User: A tyrosine on one strand of Nosema bombycis tRNA-intron lyase meets this antibody Fv through both packing and hydrogen bonds. What does the surface around it want from a binder?

Target: MVSLKSYAESLGFFVSDGFKYGVDLLLYTDHPSKVHSKYALLLDRNQSFFEIVAIQRVCCSVNKRLIFVKENEGKYEFYWIRRSINLNKKWDE

Starting Fv: VH: QVQLVESGAEVKKPGSSVKVSCKASGGTFSRSGFSWVRQAPGQGPEWMGGITPIFDTIKYAPKFQGRVTITADDFAGTVYMELSSLRSEDTAMYYCAKRPDFFFDLTPDVWGKGTTVTVSS VL: QSVLTQPPSVSAAPGQKVTISCSGSSSNIEGNFVSWYQQLPGTAPKLLIYDNNYRPSGIPDRFSGSKSGTSATLGITGLQTGDEADYYCGTDDFGGSDQYVFGGGTKLTVL

This is the structural model for those sequences.
Amino acid sequence: MVSLKSYAESLGFFVSDGFKYGVDLLLYTDHPSKVHSKYALLLDRNQSFFEIVAIQRVCCSVNKRLIFVKENEGKYEFYWIRRSINLNKKWDE
Amino acid sequence: QVQLVESGAEVKKPGSSVKVSCKASGGTFSRSGFSWVRQAPGQGPEWMGGITPIFDTIKYAPKFQGRVTITADDFAGTVYMELSSLRSEDTAMYYCAKRPDFFFDLTPDVWGKGTTVTVSS
Amino acid sequence: QSVLTQPPSVSAAPGQKVTISCSGSSSNIEGNFVSWYQQLPGTAPKLLIYDNNYRPSGIPDRFSGSKSGTSATLGITGLQTGDEADYYCGTDDFGGSDQYVFGGGTKLTVL
Repeated sequence: MVSLKSYAESLGFFVSDGFKYGVDLLLYTDHPSKVHSKYALLLDRNQSFFEIVAIQRVCCSVNKRLIFVKENEGKYEFYWIRRSINLNKKWDE
Repeated sequence: QVQLVESGAEVKKPGSSVKVSCKASGGTFSRSGFSWVRQAPGQGPEWMGGITPIFDTIKYAPKFQGRVTITADDFAGTVYMELSSLRSEDTAMYYCAKRPDFFFDLTPDVWGKGTTVTVSS
Repeated sequence: QSVLTQPPSVSAAPGQKVTISCSGSSSNIEGNFVSWYQQLPGTAPKLLIYDNNYRPSGIPDRFSGSKSGTSATLGITGLQTGDEADYYCGTDDFGGSDQYVFGGGTKLTVL
């Protein structure tokens, strides 16, 4: 199985580490000298709900889309974590 | 630089169908995302749906679900939109648009010039 | 009817400042990223602002975007007669099926 970094590069993204934002990778749609990163990739490590909410708030504050990544049967599955975890609405609704 | 060219203007009768094509050139078609957007005279744009050819992923706006079919021909580098059961309110300018990437961003970034579909007797 | 609400029109004199509002909900504006489009008469819409407040190359910095809660705002300073156009907001919406939605538009008149 290829690494997530190599897989993202094969899709045409420029990639850097995401440690500053508490995520694994940052994806750029063009060279990082020309654009800000657009996606923040977080690998599934069974993070707690509160941990994911904290990461999502950081990503939102800097205009990055948080993408949760699962490895399933040798493939990567991508899920956009939106700010739908709003305090005004229960997450089970 | 990606260029988008829609097929020519069409005049259709109510109850018929129209199929509009959009030839994309100057980029990598398989790694692009595309949308169809229409705009009736004097009104705002309306997103109809989109396609990501590499994943064969198609999304439709609920308003058009059941009447619109979006397809792609990777070999021809062309995206198609077919709208059936035409009514007079379907008279509009129809645009194809390229998204900023093929991933999650649905934003219509680069727009074609559009093509007119007129529905009248 | 538009999911996103904009005032139908705004006007100001050359050199002045205007803002155009866009009201939505938690499933679109608040939860996602807002774009703005300029449509000059007889032309296709053109991307003016993306990801809430970023400008594409070639868009002057007198155009700005911001977002707070369920509302977004386009700001235009140093108004020019060439800015007379229709302006639309747009964003992803996940209140039902995933889709993209636009505002109904705001006609800017430069007096």

Advisor: That tyrosine is Y39, which faces CDR-H3. Every structure here, and every verdict on whether binding rises, falls or holds, is computed rather than measured. Numbering is sequential along each chain, and residues without a heavy-chain or light-chain label are the target's.

User: Heavy-chain F103 rests against F13, Y39, I67 and F78. Can you tell me whether F103R improves or worsens binding?

Advisor: It greatly worsens predicted binding, and no reliable pose emerges. Arginine probably brings a charge into a hydrophobic patch that cannot compensate for it.

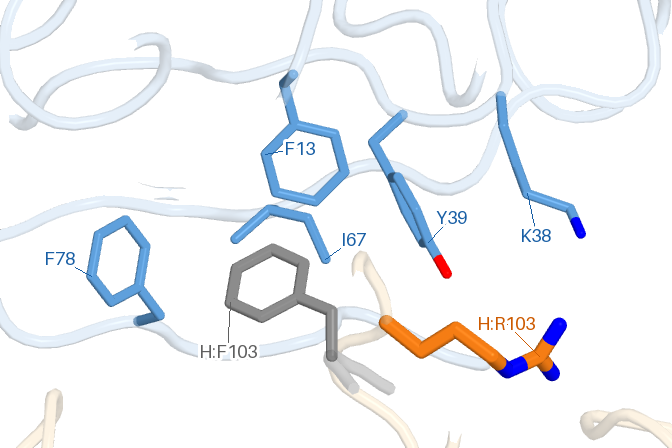
Heavy-chain F103R, old side chain gray and new orange, with target F13, Y39, I67 and F78 in blue. These views use one predicted model apiece and draw its polar contacts as dashes; some don't hold up in repeat predictions, and the text doesn't count them.

User: Light-chain E30 grazes R83. True or false: E30G would cost some binding.

Advisor: False; predicted binding is about the same. Glycine makes no lasting contact, and gains and losses elsewhere seem to cancel. The starting design remains the reference.

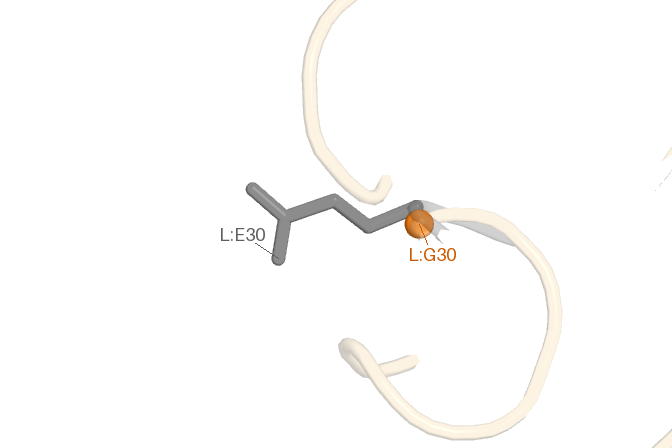
Light-chain E30G, with the old binder overlaid on the new pose and no target residue close enough to draw.

User: Light-chain Y54 lies against H36. Does Y54R impair binding?

Advisor: Yes, binding is predicted to suffer, and the pose becomes uncertain. A flat ring may suit the histidine better than a flexible, charged chain does.

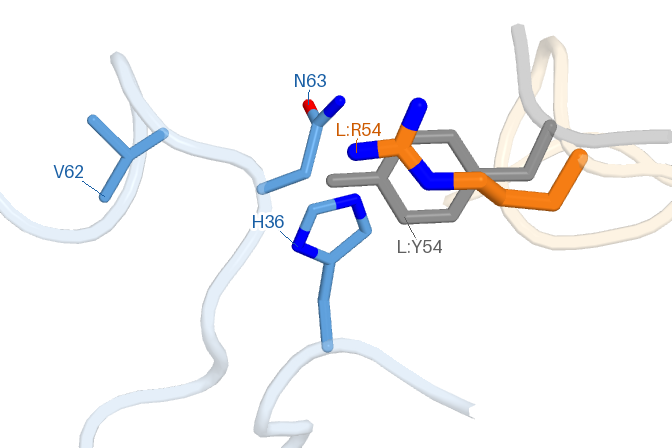
Light-chain Y54R with target H36, V62 and N63.

User: Heavy-chain F104 has a backbone hydrogen bond to Y39 and nestles among Y39, I67, F78, Y79 and W80. Does F104Y improve or worsen binding?

Advisor: It worsens modelled binding sharply, leaving no dependable pose. Tyrosine adds only a hydroxyl, so this pocket probably lacks room or a partner for a polar tip.

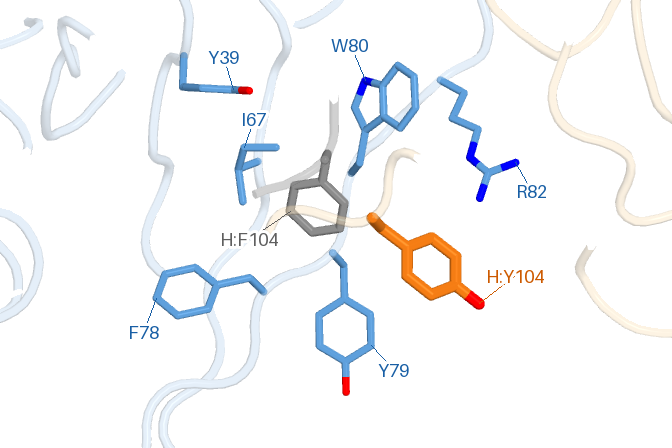
Heavy-chain F104Y with target Y39, I67, F78 and W80.

User: Heavy-chain D105 forms salt bridges with K38 and R65, plus a backbone hydrogen bond to Y39. True or false: D105E would cost binding.

Advisor: True, a loss is predicted, with no settled pose. The charge is unchanged, so the extra methylene may push the carboxylate out of position.

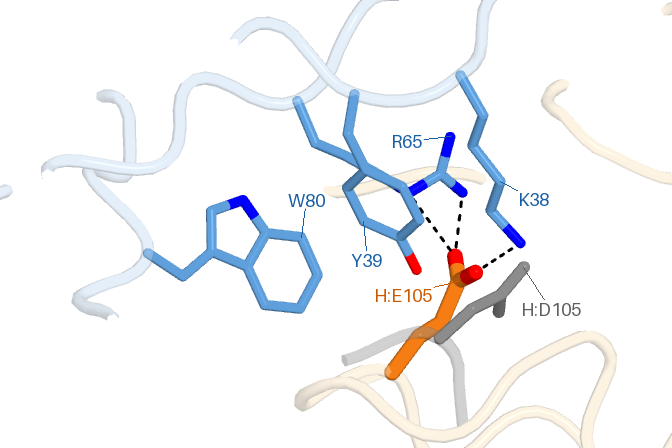
Heavy-chain D105E with target K38, Y39 and R65.

User: Light-chain F33 leans on N63, K64, R65 and W80. Does F33T impair binding?

Advisor: Yes, severely, in the prediction. The binder cannot be placed reliably; threonine is probably too small to cover the tryptophan and the lysine and arginine stems.

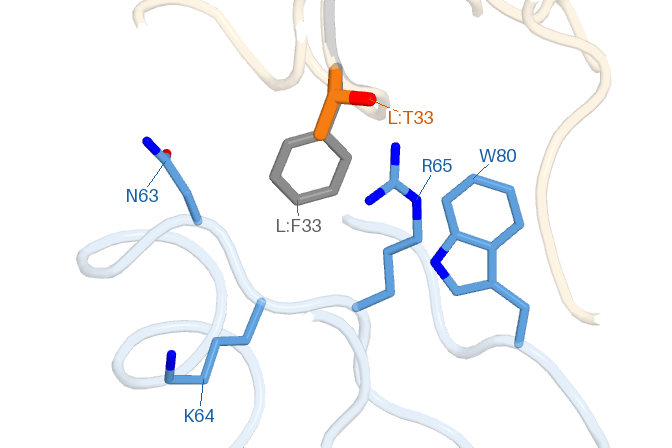
Light-chain F33T overlaid on the earlier pose, with target N63, K64, R65 and W80.

User: Back at light-chain Y54, beside H36, does Y54K improve or worsen binding?

Advisor: Predicted binding is much worse, again without a trustworthy pose. Like arginine, lysine removes the ring and adds positive charge, plausibly unwelcome on a surface bearing K38 and R65.

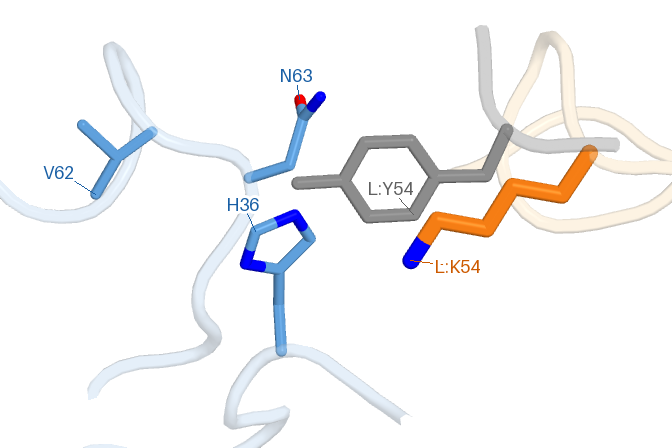
Light-chain Y54K with target H36, V62 and N63.

User: Light-chain N32 hydrogen-bonds to R82. True or false: N32S would cost binding.

Advisor: False; a large gain is predicted, and this design becomes the reference. Serine gives up that bond and only brushes W80, so the contacts don't explain the gain. A smaller residue may simply fit more easily.

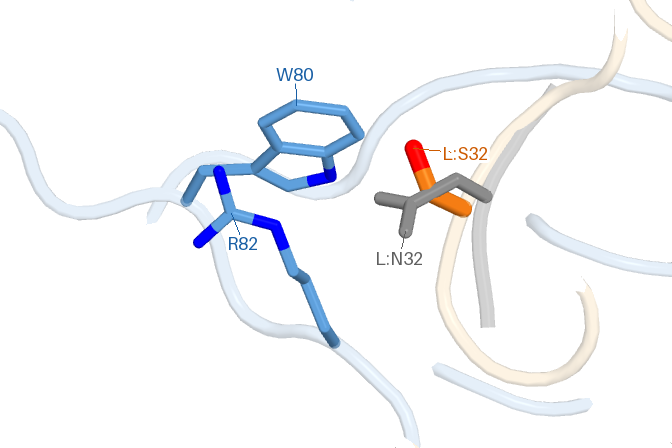
Light-chain N32S with target W80 and R82.

User: Heavy-chain F102 touches L11 and F13. Does F102I impair binding?

Advisor: No, it improves predicted binding and joins the reference. Isoleucine keeps L11, heavy-chain D101 picks up F13, and light-chain D98 loses its salt bridge to R82. A compact hydrophobic side chain may let the loop settle better.

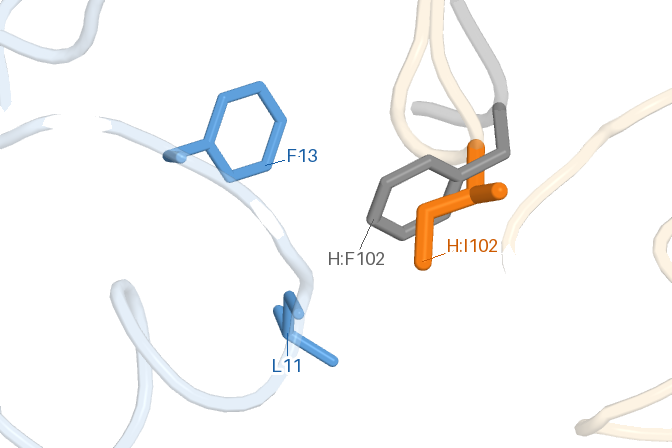
Heavy-chain F102I with target L11 and F13.

User: Heavy-chain D101 contacts F13, T29 and Y39, hydrogen-bonds to Y39 and pairs with the charge of K38. Does D101G improve or worsen binding?

Advisor: It worsens computed binding greatly. Glycine only skims Y39, and heavy-chain F104 loses its backbone bond to that residue. The aspartate probably both anchors and shapes the loop.

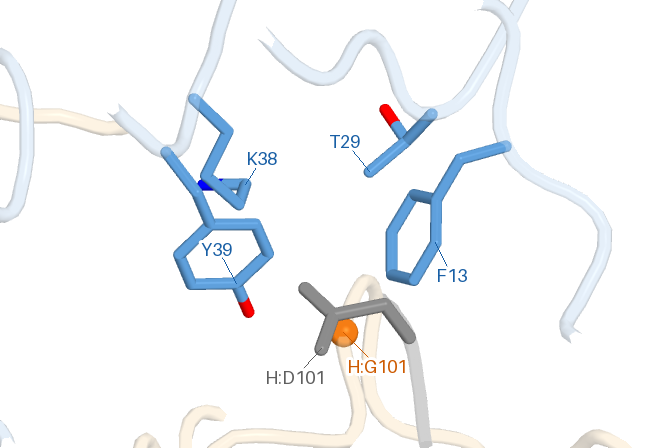
Heavy-chain D101G with target F13, T29, K38 and Y39.

User: Heavy-chain F103 now also reaches W91, light-chain E30 touches R83, and light-chain D51 bonds with N63 and R65. True or false: combining heavy-chain F103Y with light-chain E30K and D51E would cost binding.

Advisor: True, the predicted loss is large, with no credible pose. A buried hydroxyl, repulsion from R83 or a displaced salt bridge to R65 could each contribute, but their effects can't be separated.

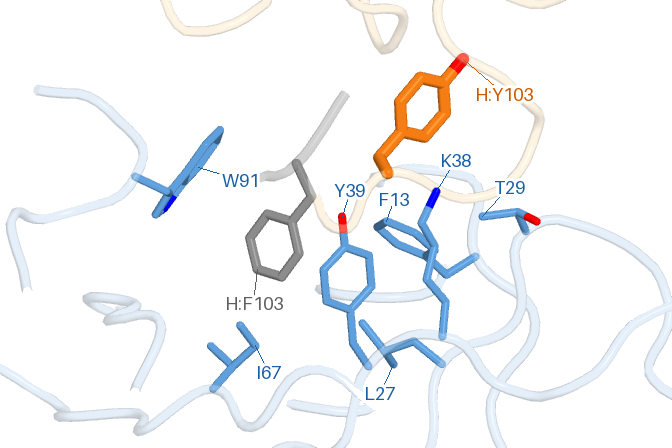
Heavy-chain F103Y overlaid on the earlier pose, with target F13, Y39, I67 and W91.

User: Light-chain F33 still covers N63, K64, R65 and W80. Does F33W impair binding?

Advisor: Yes, modelled binding falls steeply. Tryptophan keeps those partners and adds a hydrogen bond to N63, but heavy-chain F103 loses I67 and W91, and heavy-chain F104 stops packing against Y39. With threonine also disfavored, phenylalanine's size seems to matter.

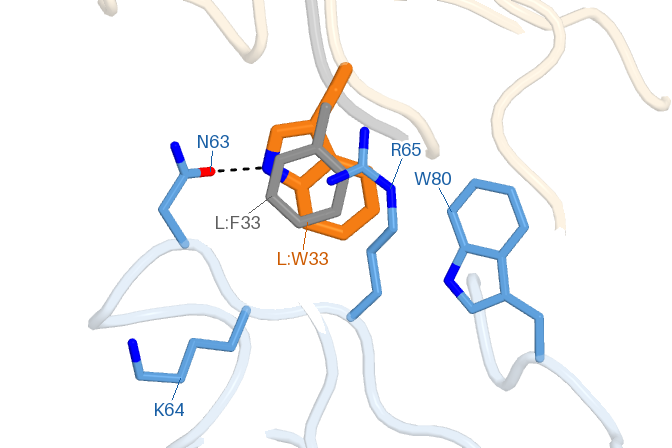
Light-chain F33W with target N63, K64, R65 and W80.

User: Heavy-chain F55 touches L11 and W91, heavy-chain F104 fills the pocket by W80, and light-chain Y54 meets H36 and N63. Do heavy-chain F55D and F104Q with light-chain Y54W improve or worsen binding?

Advisor: They worsen predicted binding greatly, and the pose is unresolved. Making two hydrophobic contacts polar is a likely cause, though the bulkier tryptophan could contribute.

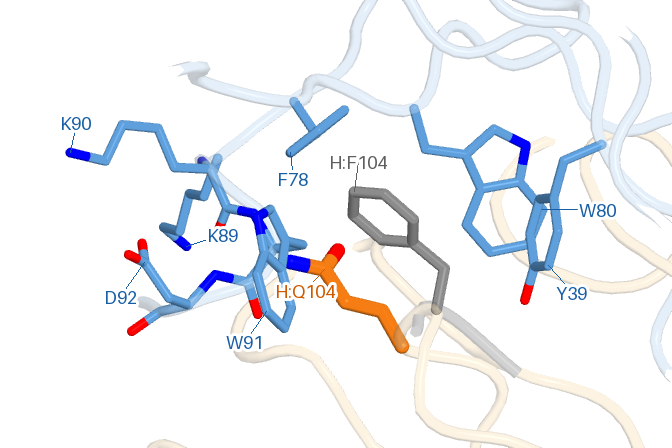
Heavy-chain F104Q overlaid on the earlier pose, with target Y39, F78, W80 and W91.

User: True or false: heavy-chain F103L and F104L with light-chain Y54F, changing the rings against the Y39 patch and H36, would cost binding.

Advisor: True, weaker binding is expected. Heavy-chain L103 keeps F13, Y39 and F78, while heavy-chain L104 retains its backbone bond but packs only against I67 and W80. Light-chain F54 still meets H36. The leucines probably underfill the patch, although no mutation is isolated.

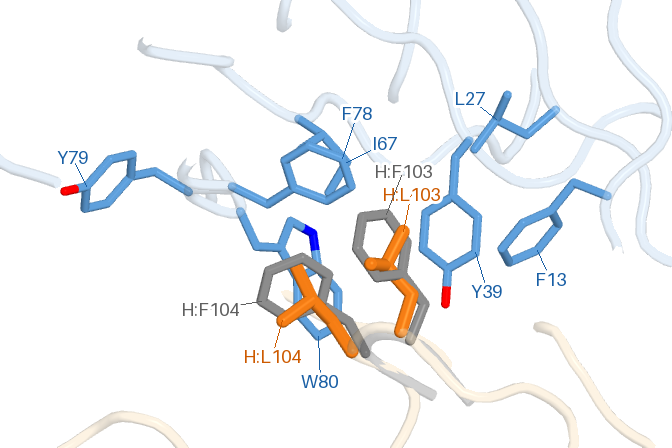
Heavy-chain F103L and F104L with target F13, Y39, I67, F78 and W80.

User: Heavy-chain T57 touches D92, while light-chain F94 rests on R82 and light-chain D98 grazes it. Does heavy-chain T57S with light-chain F94N and D98N impair binding?

Advisor: Yes, predicted binding drops. Light-chain N94 keeps R82 and adds hydrogen bonds to K89, but the other two new residues make only glancing contact, and light-chain D51 loses its backbone bond to N63. The new bonds may not repay the lost ring and charge.

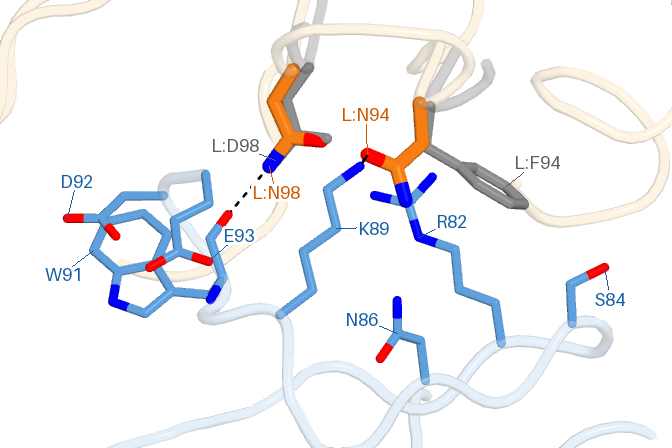
Light-chain F94N and D98N with target R82, K89 and E93.

User: Does light-chain F94Y alone, at that R82 contact, improve or worsen binding?

Advisor: Neither; it looks neutral in the prediction, so the reference stands. Tyrosine still lies against R82, its hydroxyl presumably facing solvent.

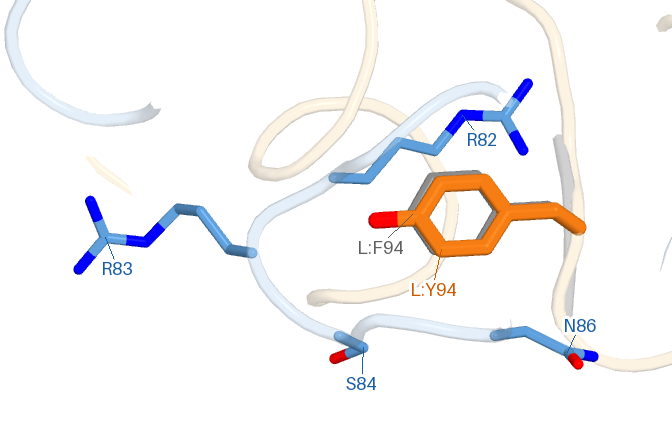
Light-chain F94Y with target R82, R83, S84 and N86.

User: Heavy-chain S32, D56 and I58 make no consistent target contact. True or false: S32L, D56G and I58T together would cost binding.

Advisor: False; predicted binding improves, making this the reference. The new residues also stay off the target, but heavy-chain R31 gains G12 and heavy-chain F103 gains L27. The effect may come through loop shape, and no single mutation can be credited.

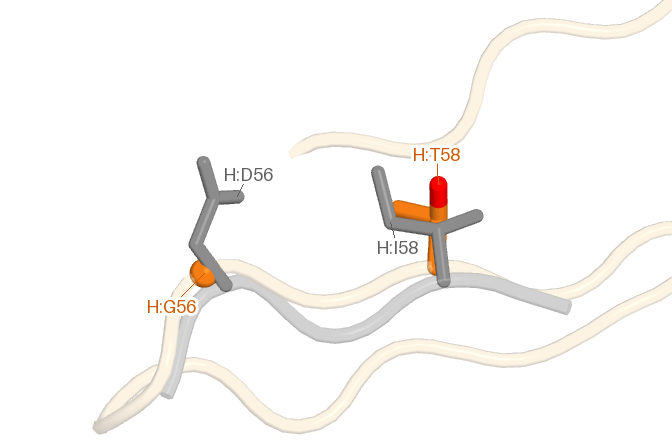
Heavy-chain D56G and I58T, with no target residue close enough to draw.

User: Heavy-chain T57 now just brushes D92, heavy-chain D101 holds K38 and Y39, and heavy-chain F104 occupies its pocket. Does combining T57S, D101I and F104I impair binding?

Advisor: Yes, computed binding is far weaker. Heavy-chain S57 bonds to the backbone of D92, but heavy-chain I101 touches only L11 and F13, and heavy-chain I104 keeps just I67, W80 and W91. Losing that salt bridge and both residues' bonds to Y39 probably outweighs the gains.

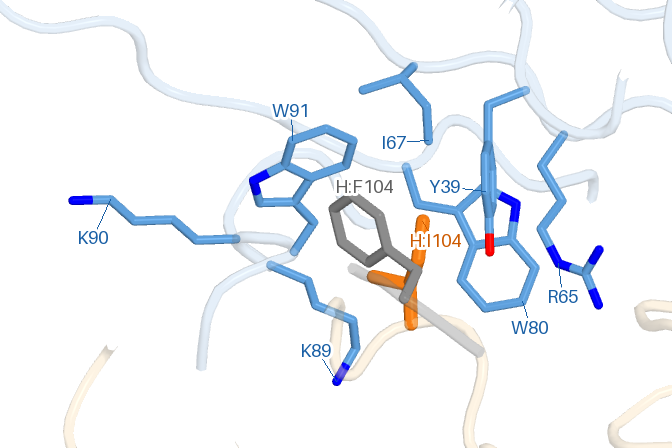
Heavy-chain F104I with target Y39, I67, W80 and W91.

User: Which design comes out best, and what does this target want?

Advisor: The best carries light-chain N32S and heavy-chain S32L, D56G, I58T and F102I. It is predicted to bind far better than the start, with a confidently modelled interface.

Final Fv: VH: QVQLVESGAEVKKPGSSVKVSCKASGGTFSRLGFSWVRQAPGQGPEWMGGITPIFGTTKYAPKFQGRVTITADDFAGTVYMELSSLRSEDTAMYYCAKRPDIFFDLTPDVWGKGTTVTVSS VL: QSVLTQPPSVSAAPGQKVTISCSGSSSNIEGSFVSWYQQLPGTAPKLLIYDNNYRPSGIPDRFSGSKSGTSATLGITGLQTGDEADYYCGTDDFGGSDQYVFGGGTKLTVL

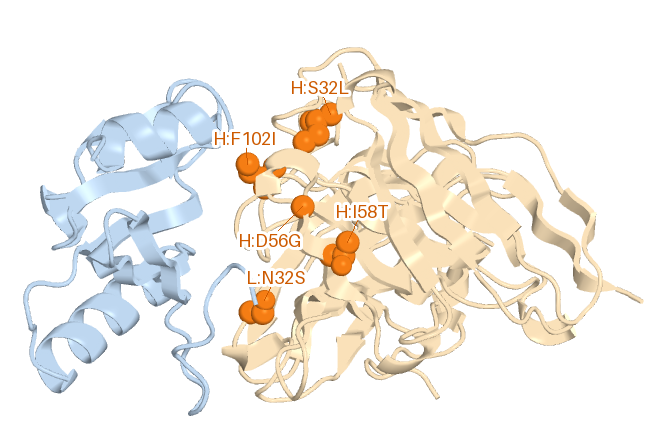
The final complex, target pale blue and binder pale orange, with side chains that differ from the start as orange spheres.

The predictions favor phenylalanines at heavy-chain 103 and 104, against the hydrophobic patch around Y39, I67 and F78, flanked by aspartates at heavy-chain 101 and 105 to meet K38 and R65. They also favor phenylalanine at light-chain 33 and an uncharged ring at light-chain 54.

The predicted gains lie around that core: a small serine at light-chain 32, a compact isoleucine at heavy-chain 102, and combined changes to noncontacting residues in CDR-H1 and CDR-H2. Light-chain 94 accepts either phenylalanine or tyrosine.

The predictions argue against polar or smaller replacements for the central rings, removing or lengthening the anchoring aspartates, resizing light-chain F33, and placing positive charge beside H36.